The target is the bacterial protein YffB: MKLYGIPNCNTVKKARTWLDENSVAYEFHDFKKLGIDEATIKQWLTQQPWDKLVNRAGMTWRNLSDAEIATVTDNLSAMQLMMTKTSVIKRPLLVKDDSLLALGFDEATYQQLFNH

The starting binder is an antibody Fv, a pair of heavy and light variable domains: VH: EVQLVQSGAEVKKPGASVKVSCKASGYTSTHFNMHWVRQAPGQGLEWIGGINSNNGNTIYRRKFQGRVTMTADTSTSTVYMELSSLRSEDTAVYYCAYFLYHALLYWGQGTLVTVSS VL: DVQVTQSPSSLSASVGDRVTITCRSSQSASSSKGVSTLSWYLHKPGKAPQLLIYEISTRDSGVPDRFSGSGSGTDFTLTISSLQPEDFATYYCMQYFGGRFTFGQGTKVEIK

Modelled complex:
């Protein structure tokens, strides 16, 4: 079980708190320290389109120039953005054996995934 | 923020038992993973064990296996650590600590246990 | 059992000094047999220990940025870039592996 995110993000903290309090073992992947590789993003994109993975409401997206935003039109261009600016990726991502189980944190979703 | 409040200081004779309580408060769920750590005079920090309140499962440092028992009361958000067959070397400050982020994030104020004849 | 060794056992330093404390664990921070990581704590007499760094290099909320953690495999480092008067304390690393914890023996940082 892997949880991807940024440790000081409030939504990531909520997910980690839930996992720890419910004794779910997981490895945490810190985007800012480890980045993300192309193969991992490609695997996610086979399961979710890029517009579900990119946080267009966040500060990283809002700080892009109009020219930069215009280049993000498909999975390939979005993957390039996610690799260079990992803070644009919606977080946290809960992954088991390459399967994207959850995007963001919703307590009811986590309870259902782990039979709680 | 989670706050941990421990029971007061204890003075015990060798061979007795001591039971220290730790009450969690704040915006925690009824499920918590609590650990115990001690520090004897002039010594470093020493992990004793932990308890998961969700299923009652415990894990103890091998050195304490057979002498320590940890229990949880989820209705009061309280955990207990009982140490039996006390010796003078068990004189220490005992801390409870709340497990988060694969670390011990919140700590109780400590409980001094003195074992003397 | 996991064994954790800190170096040095004590040091004397002045305000403004760069301080480096090392921790070596018999358990690698990467393991197929369970979650494995390391955290750093500050401890002053009469007070509870305080988490500084978790998961090798992540500062806990409110911890000043002069504290940094690094390392991989079995070797880890806590660095204080510019020592402040409130930083004179004993520092502990702690290995987490598979639900179990092991503290280093501590490093006492004293005023010179």
């Amino acid at each position: 079980m892997k949880l991807y995110g940024i440790p000081n993000c409030n939504t990531v903290k909520k997910a980690r708190t839930w996992l720890d309090e419910n004794s779910v073992a997981y490895e945490f992947h810190d985007f800012k320290k480890l980045g993300i590789d192309e193969a991992t993003i490609k695997q996610w994109l086979t399961q979710q389109p890029w517009d579900k993975l990119v946080n267009r409401a966040g500060m990283t997206w809002r700080n892009l120039s109009d020219a930069e935003i215009a280049t993000v039109t498909d999975n390939l261009s979005a993957m390039q953005l996610m690799m260079t600016k990992t803070s644009v990726i919606k977080r946290p991502l809960l992954v088991k054996d390459d399967s994207l189980l959850a995007l963001g944190f919703d307590e009811a979703t986590y309870q259902q995934l782990f039979n709680h | 923020e989670v706050q941990l409040v421990q029971s007061g200081a204890e003075v015990k004779k060798p061979g007795a038992s001591v039971k220290v309580s730790c009450k969690a408060s704040g915006y925690t769920s009824t499920h918590f993973n609590m650990h115990w750590v001690r520090q004897a005079p002039g010594q470093g920090l020493e992990w004793i064990g932990g308890i998961n309140s969700n299923n009652g499962n415990t894990i103890y440092r091998r050195k304490f296996q057979g002498r320590v028992t940890m229990t949880a009361d989820t209705s009061t958000s309280t955990v207990y650590m009982e140490l039996s067959s006390l010796r003078s070397e068990d004189t220490a400050v005992y801390y409870c600590a709340y497990f988060l982020y694969h670390a011990l994030l919140y700590w109780g104020q400590g409980t001094l246990v003195t074992v003397s004849s | 059992d996991v064994q954790v060794t800190q170096s040095p056992s004590s040091l004397s330093a002045s305000v403004g000094d760069r301080v480096t404390i090392t921790c070596r664990s018999s358990q690698s921070a990467s393991s197929s047999k369970g979650v494995s990581t390391l955290s750093w704590y500050l401890h002053k007499p009469g007070k509870a220990p305080q988490l500084l760094i978790y998961e090798i290099s992540t500062r806990d909320s409110g911890v000043p940025d002069r504290f940094s953690g690094s390392g991989s495999g079995t070797d880890f480092t806590l660095t204080i870039s510019s020592l402040q008067p409130e930083d004179f304390a004993t520092y502990y690393c702690m290995q987490y592996f598979g639900g179990r914890f092991t503290f280093g023996q501590g490093t006492k940082v004293e005023i010179k």

The site on YffB centres on a helical stretch carrying Arg16, Thr17, Asp20, Glu21 and Asn22. It continues through Ser23 and Tyr26 in a loop to a strand, and also takes in Pro7 and Lys33. Numbering is sequential along each chain rather than by an antibody convention. All structures and binding effects here are computed, not measured, and may be mistaken. Each round mutates the best design so far, the incumbent, and is judged against it.

Round 1 changes heavy-chain histidine 31 to lysine and asparagine 54 to glutamine. His31, in CDR-H1, rests against target Glu21 and hydrogen-bonds to Asn22, while Asn54, in CDR-H2, grazes target Asn22 and His116. Does the pair leave YffB bound more firmly?

Result: Yes, more firmly, by prediction, and this becomes the incumbent. Lys31 keeps the histidine's contacts, and Gln54 has no steady partner. A positive charge beside target Glu21 is a plausible benefit, though the two mutations are not tested separately.

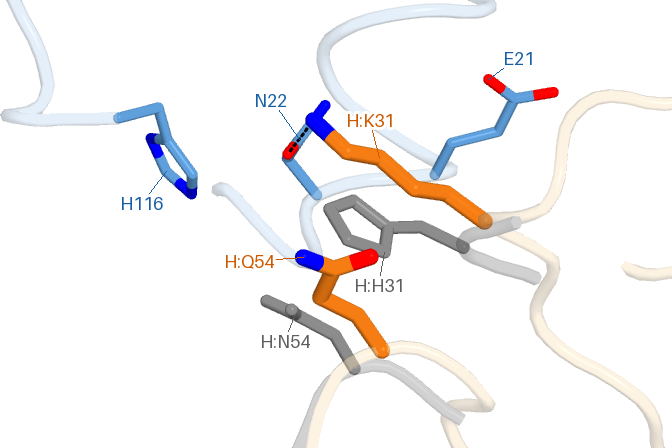
Heavy-chain histidine 31 to lysine and asparagine 54 to glutamine, with old side chains gray, new ones orange, and target Glu21, Asn22 and His116 blue. These views use one predicted model apiece and draw its polar contacts as dashes; the discussion ignores those that don't recur across predictions.

Round 2 changes heavy-chain tyrosine 98 to histidine and tyrosine 101 to leucine, both in CDR-H3. Tyr98 hydrogen-bonds to target Glu21. Tyr101 lies against target Arg16, and its backbone bonds to target Asp20. Which way does affinity shift?

Result: Downward; predicted affinity drops sharply. The variant cannot be placed reliably on YffB, so its contacts are unknown. Either lost tyrosine could be responsible.

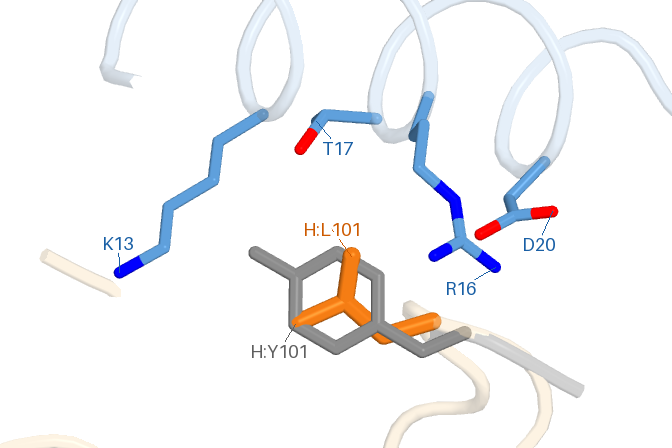
Heavy-chain tyrosine 101 to leucine, with target Lys13, Arg16, Thr17 and Asp20.

Round 3 changes heavy-chain serine 29 to arginine. In the incumbent, this CDR-H1 serine only brushes target Glu21. Would the binder hold on more firmly with arginine?

Result: Yes, a firmer hold is predicted, and Arg29 is carried forward. It lies against target Glu21 and forms a salt bridge with it. The long, positive side chain probably turns a marginal contact into a useful charge pair.

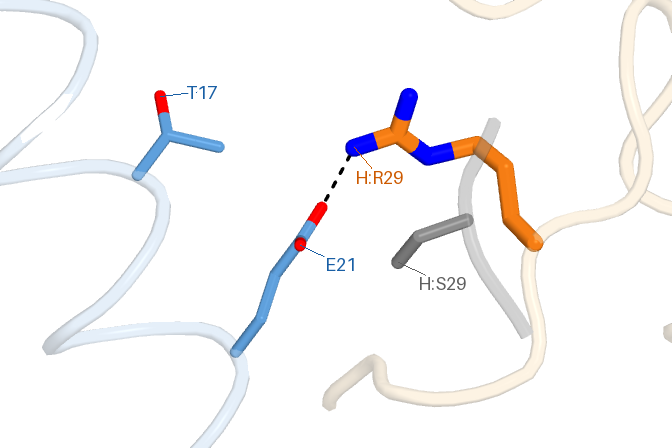
Heavy-chain serine 29 to arginine, with target Thr17 and Glu21.

Round 4 changes heavy-chain asparagine 33 to isoleucine and alanine 103 to serine. Asn33, in CDR-H1, hydrogen-bonds to target Ser23 and the backbone of target Asp20. Ala103, in CDR-H3, has no lasting contact with YffB. How does recognition change?

Result: Predicted recognition worsens greatly, and no dependable binding arrangement emerges. A branched, oily isoleucine may fit poorly among the asparagine's polar partners, but the serine could also disturb its own loop.

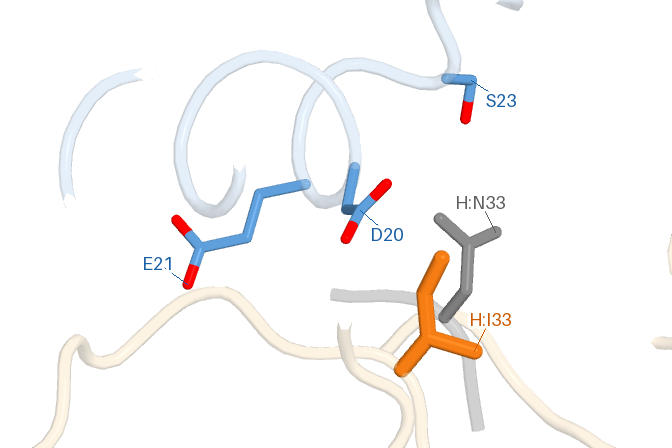
Heavy-chain asparagine 33 to isoleucine, with target Asp20, Glu21 and Ser23.

Round 5 changes heavy-chain tyrosine 101 to serine, at the position that meets target Arg16 and Asp20. Is YffB held more firmly than by the incumbent?

Result: No, far less firmly in the prediction, with no trustworthy placement of the binder. Serine could in principle still make the backbone bond, so the likelier loss is the broad ring, a good surface for an arginine to lie against.

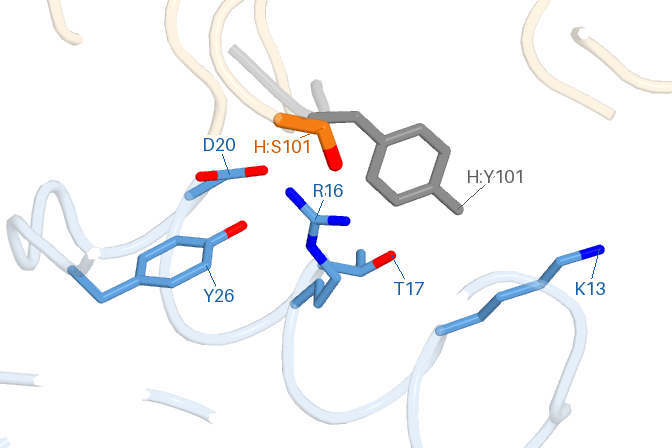
Heavy-chain tyrosine 101 to serine, overlaid on the earlier design's pose, with target Arg16, Asp20 and Tyr26.

Round 6 changes heavy-chain lysine 31 to glutamine. The lysine leans on target Glu21 and hydrogen-bonds to target Asn22. In which direction would you expect affinity to move?

Result: Downward; computed affinity falls steeply, and the binding geometry becomes uncertain. Glutamine can hydrogen-bond but is neutral, which suggests that the lysine's charge matters beside this acidic patch.

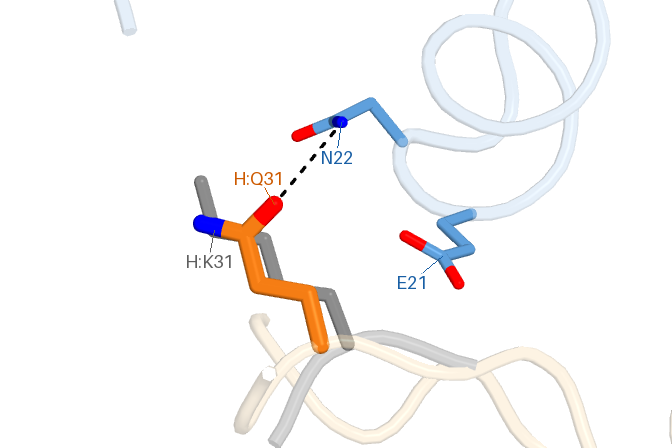
Heavy-chain lysine 31 to glutamine, with target Glu21 and Asn22.

Round 7 changes heavy-chain tyrosine 98 to phenylalanine and tyrosine 101 to serine. The first tyrosine bonds to target Glu21, and the second contacts target Arg16 and Asp20. Would this version grip more firmly?

Result: No, its predicted grip is much weaker, and it finds no convincing position on YffB. Phenylalanine lacks the hydrogen-bonding hydroxyl, but Ser101 alone already gives a large loss, so the cost of Phe98 cannot be read here.

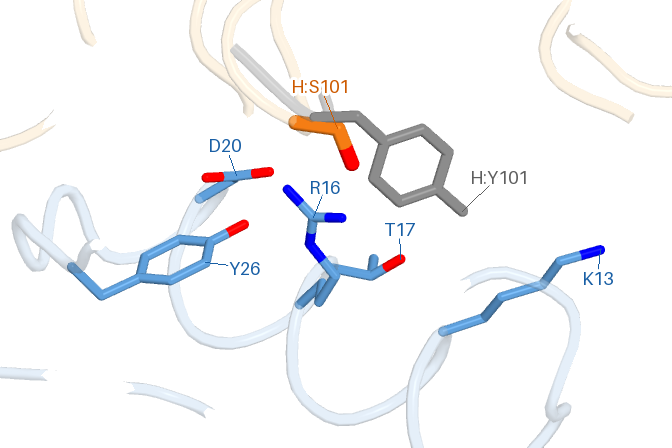
Heavy-chain tyrosine 101 to serine, superimposed on the earlier design's pose, with target Lys13, Arg16, Thr17 and Asp20.

Round 8 changes heavy-chain arginine 29 to serine and asparagine 52 to lysine. Arg29 forms a salt bridge with target Glu21, and Asn52, in CDR-H2, hydrogen-bonds to target Ser23. What happens to recognition?

Result: Recognition is predicted to worsen. Ser29 offers a hydrogen bond in place of the salt bridge, Lys52 touches target Ser23 without bonding to it, and heavy-chain Asn33 loses its bonds to target Asp20 and Ser23. Undoing round 3 probably explains at least part of the decline.

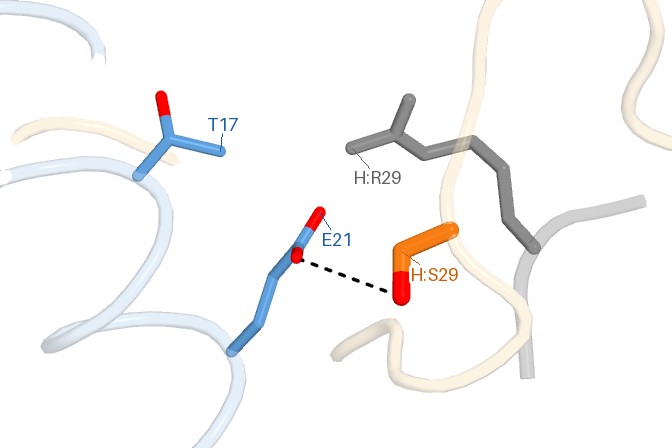
Heavy-chain arginine 29 to serine, with target Thr17 and Glu21.

Round 9 changes heavy-chain tyrosine 101 to isoleucine, swapping the ring beside target Arg16 for a branched hydrocarbon. Does that leave YffB more firmly bound?

Result: No, binding is expected to be far weaker, and the modelled complex is too uncertain to show contacts. Serine and isoleucine both fare badly here, as does the pair containing leucine. The position seems to need something of tyrosine's size or aromatic character, beyond simple greasiness.

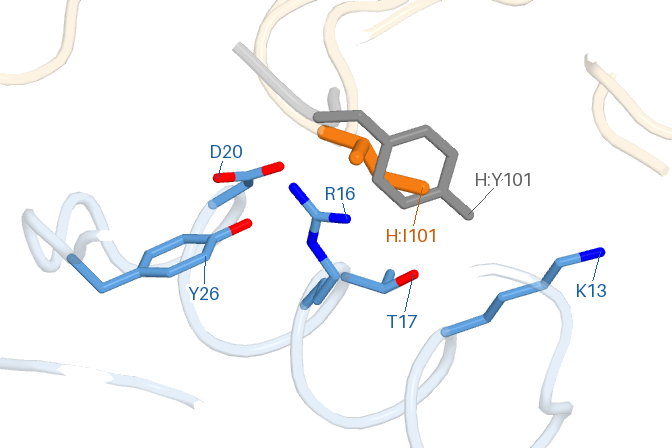
Heavy-chain tyrosine 101 to isoleucine, with target Arg16, Thr17, Asp20 and Tyr26.

Round 10 changes heavy-chain glutamine 54 to histidine and tyrosine 98 to asparagine. In the incumbent, Gln54 skims target Asn22 and His116, while Tyr98 bonds to target Glu21. Where does affinity go?

Result: Downward; predicted affinity drops. His54 gains a hydrogen bond to target His116, but Asn98 has no stable contact with YffB, and heavy-chain Asn33 loses its bonds to the target. Asparagine is probably too short to stand in for tyrosine, though the pairing leaves the cause open.

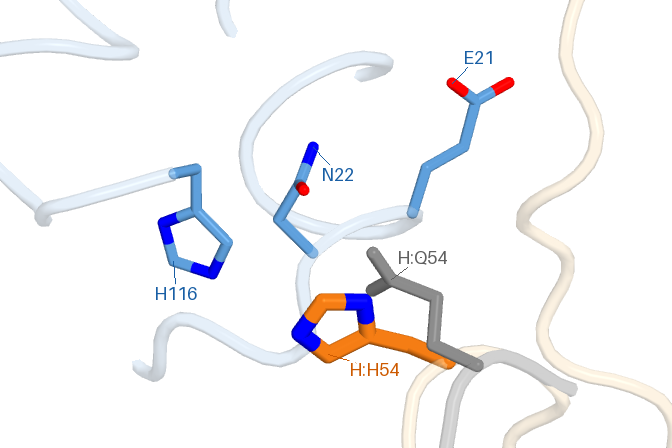
Heavy-chain glutamine 54 to histidine, with target Glu21, Asn22 and His116.

Round 11 changes heavy-chain asparagine 52 to glutamine and leucine 100 to asparagine. Asn52 bonds to target Ser23, and Leu100, in CDR-H3, nestles against target Thr17 and Asp20. Would these mutations give a firmer hold?

Result: No, the computed hold is far weaker, with no well-defined complex. Making the leucine polar may spoil its fit against the helix, and the longer glutamine may misplace a hydrogen bond. Neither effect is isolated.

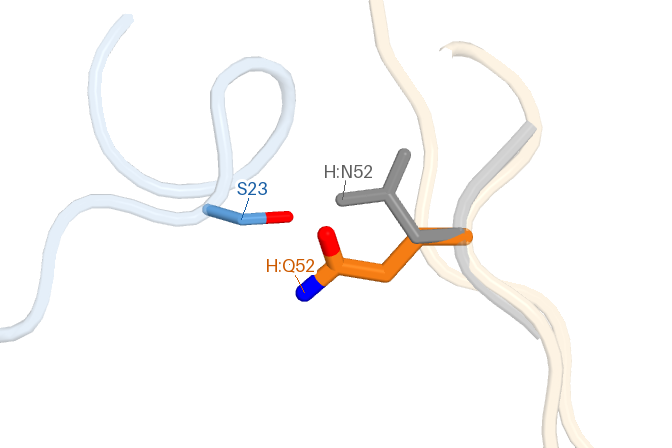
Heavy-chain asparagine 52 to glutamine, overlaid on the earlier design's pose, with target Ser23.

Round 12 changes heavy-chain leucine 105 to aspartate. This CDR-H3 leucine makes no consistent contact with YffB. How does the mutation alter recognition?

Result: Modelled recognition worsens severely, and the binder has no reliable placement. Target contacts do not explain this. A charge here might upset the loop's shape or its packing within the antibody.

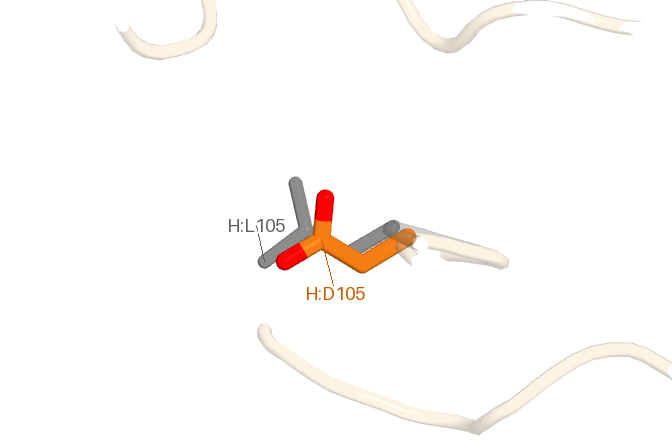
Heavy-chain leucine 105 to aspartate, with no target residue near enough to draw.

Round 13 changes heavy-chain asparagine 52 to threonine, at the position that hydrogen-bonds to target Ser23. Is YffB now bound more firmly?

Result: No, about as firmly, by prediction, so the incumbent keeps Asn52. Thr52 also bonds to target Ser23, suggesting that another small polar residue can do the job. Heavy-chain Asn33 loses its bonds to the target at no evident net cost, a reason for caution in blaming that loss for rounds 8 and 10.

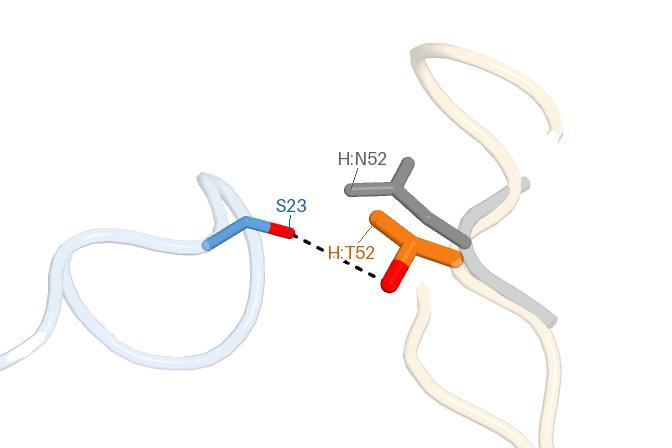
Heavy-chain asparagine 52 to threonine, with target Ser23.

Round 14 changes heavy-chain phenylalanine 32 to leucine. This CDR-H1 residue makes only glancing contact with target Glu21. Which direction does affinity take?

Result: Downward; affinity is expected to fall. Leu32 has no steady contact with YffB, and neighbouring heavy-chain Asn33 loses its bond to target Ser23. The phenylalanine may matter mainly as support for its loop.

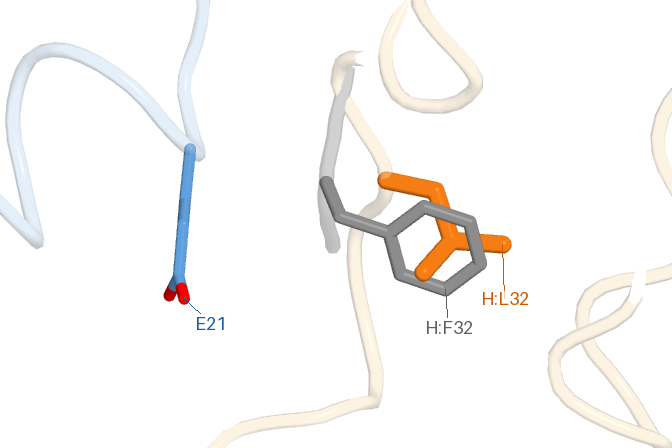
Heavy-chain phenylalanine 32 to leucine, with target Glu21.

Round 15 changes heavy-chain phenylalanine 99 to tyrosine. The phenylalanine, in CDR-H3, sits against target Asp20. Would the binder hold YffB more firmly with tyrosine there?

Result: Yes, it is predicted to hold more firmly, and Tyr99 joins the incumbent. It sits against the same aspartate with no new hydrogen bond, so the contacts do not account for the gain. A more polar ring may simply suit these charged surroundings.

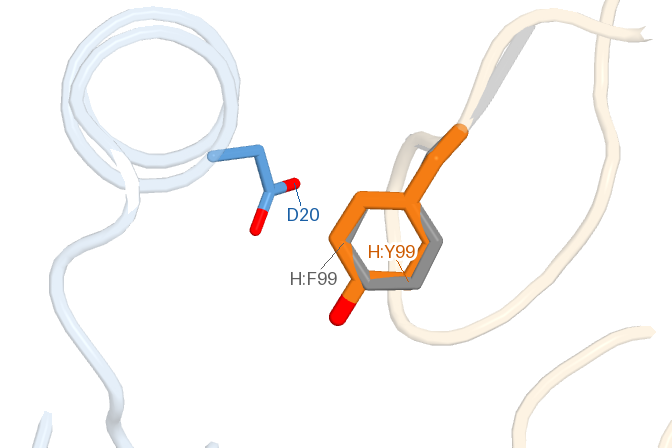
Heavy-chain phenylalanine 99 to tyrosine, with target Asp20.

Round 16 changes light-chain glutamate 55 to glutamine. This CDR-L2 residue forms a salt bridge with target Arg16, and its backbone hydrogen-bonds to target Lys33. What does the swap do to recognition?

Result: Predicted recognition becomes much worse, leaving no credible bound arrangement. Glutamine has nearly the same shape and an identical backbone, so the missing negative charge is the likely cause.

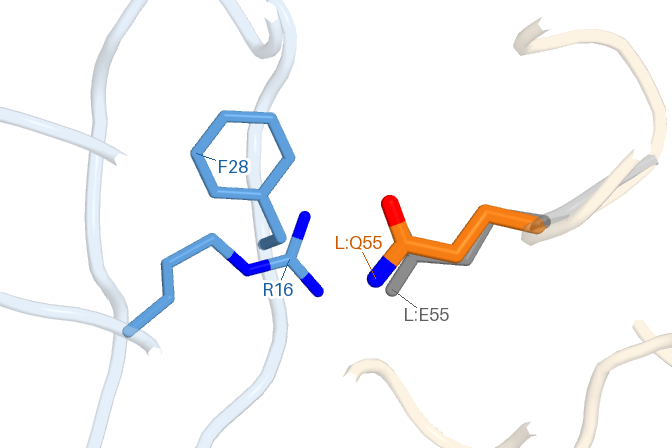
Light-chain glutamate 55 to glutamine, overlaid on the earlier design's pose, with target Arg16 and Phe28.

Round 17 changes heavy-chain phenylalanine 32 to tryptophan, at the position that just brushes target Glu21. Does the larger ring leave YffB bound more firmly?

Result: No, less firmly, according to the prediction. Trp32 makes no lasting contact with the target. With both smaller leucine and larger tryptophan falling short, phenylalanine's shape may be what fits within the binder, although the interface contacts cannot confirm it.

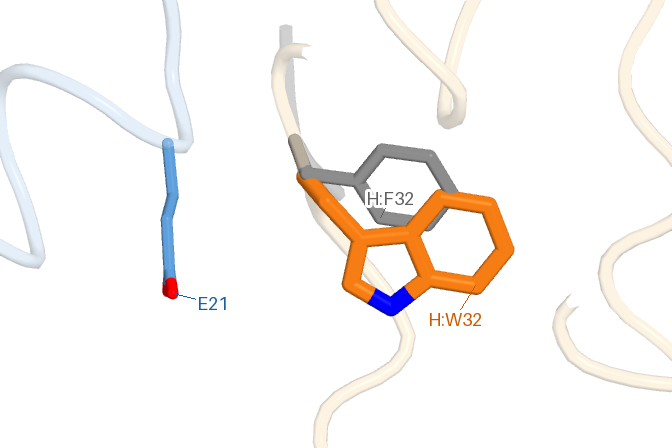
Heavy-chain phenylalanine 32 to tryptophan, with target Glu21.

The best design overall is the incumbent from round 15: VH: EVQLVQSGAEVKKPGASVKVSCKASGYTRTKFNMHWVRQAPGQGLEWIGGINSQNGNTIYRRKFQGRVTMTADTSTSTVYMELSSLRSEDTAVYYCAYYLYHALLYWGQGTLVTVSS VL: DVQVTQSPSSLSASVGDRVTITCRSSQSASSSKGVSTLSWYLHKPGKAPQLLIYEISTRDSGVPDRFSGSGSGTDFTLTISSLQPEDFATYYCMQYFGGRFTFGQGTKVEIK

It differs from the start by heavy-chain serine 29 to arginine, histidine 31 to lysine, asparagine 54 to glutamine and phenylalanine 99 to tyrosine. Its predicted binding is far better than that of the starting design, with moderate confidence in the modelled interface.

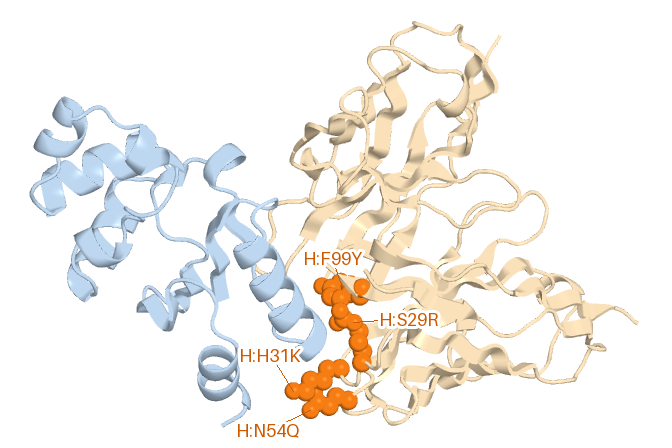
The whole final complex, with YffB pale blue, the binder pale orange, and side chains that differ from the start as orange spheres.

So what does YffB want from a binder? The predictions favor matching the charges along its helix. Target Glu21 is best met by long, positive side chains, heavy-chain Arg29 and Lys31, with a hydrogen bond from heavy-chain Tyr98. Target Arg16 calls for a negative charge at light-chain position 55 and the ring of heavy-chain Tyr101.

Between these anchors, the favored design sets heavy-chain Tyr99 against target Asp20, and heavy-chain Leu100 against target Thr17 and Asp20. Compact polar residues face target Ser23: heavy-chain Asn33, and either asparagine or threonine at heavy-chain position 52. The case for heavy-chain Asn33, Tyr98 and Leu100 is less direct, since each is mutated only alongside another residue, and the contact of heavy-chain His102 with target Tyr26 is untested.

The predictions argue against neutralising the charged anchors or trading heavy-chain Tyr101 for a small or aliphatic side chain. They also favor keeping heavy-chain Phe32 at its present size and keeping negative charge out of heavy-chain position 105, even though those residues have little or no contact with YffB.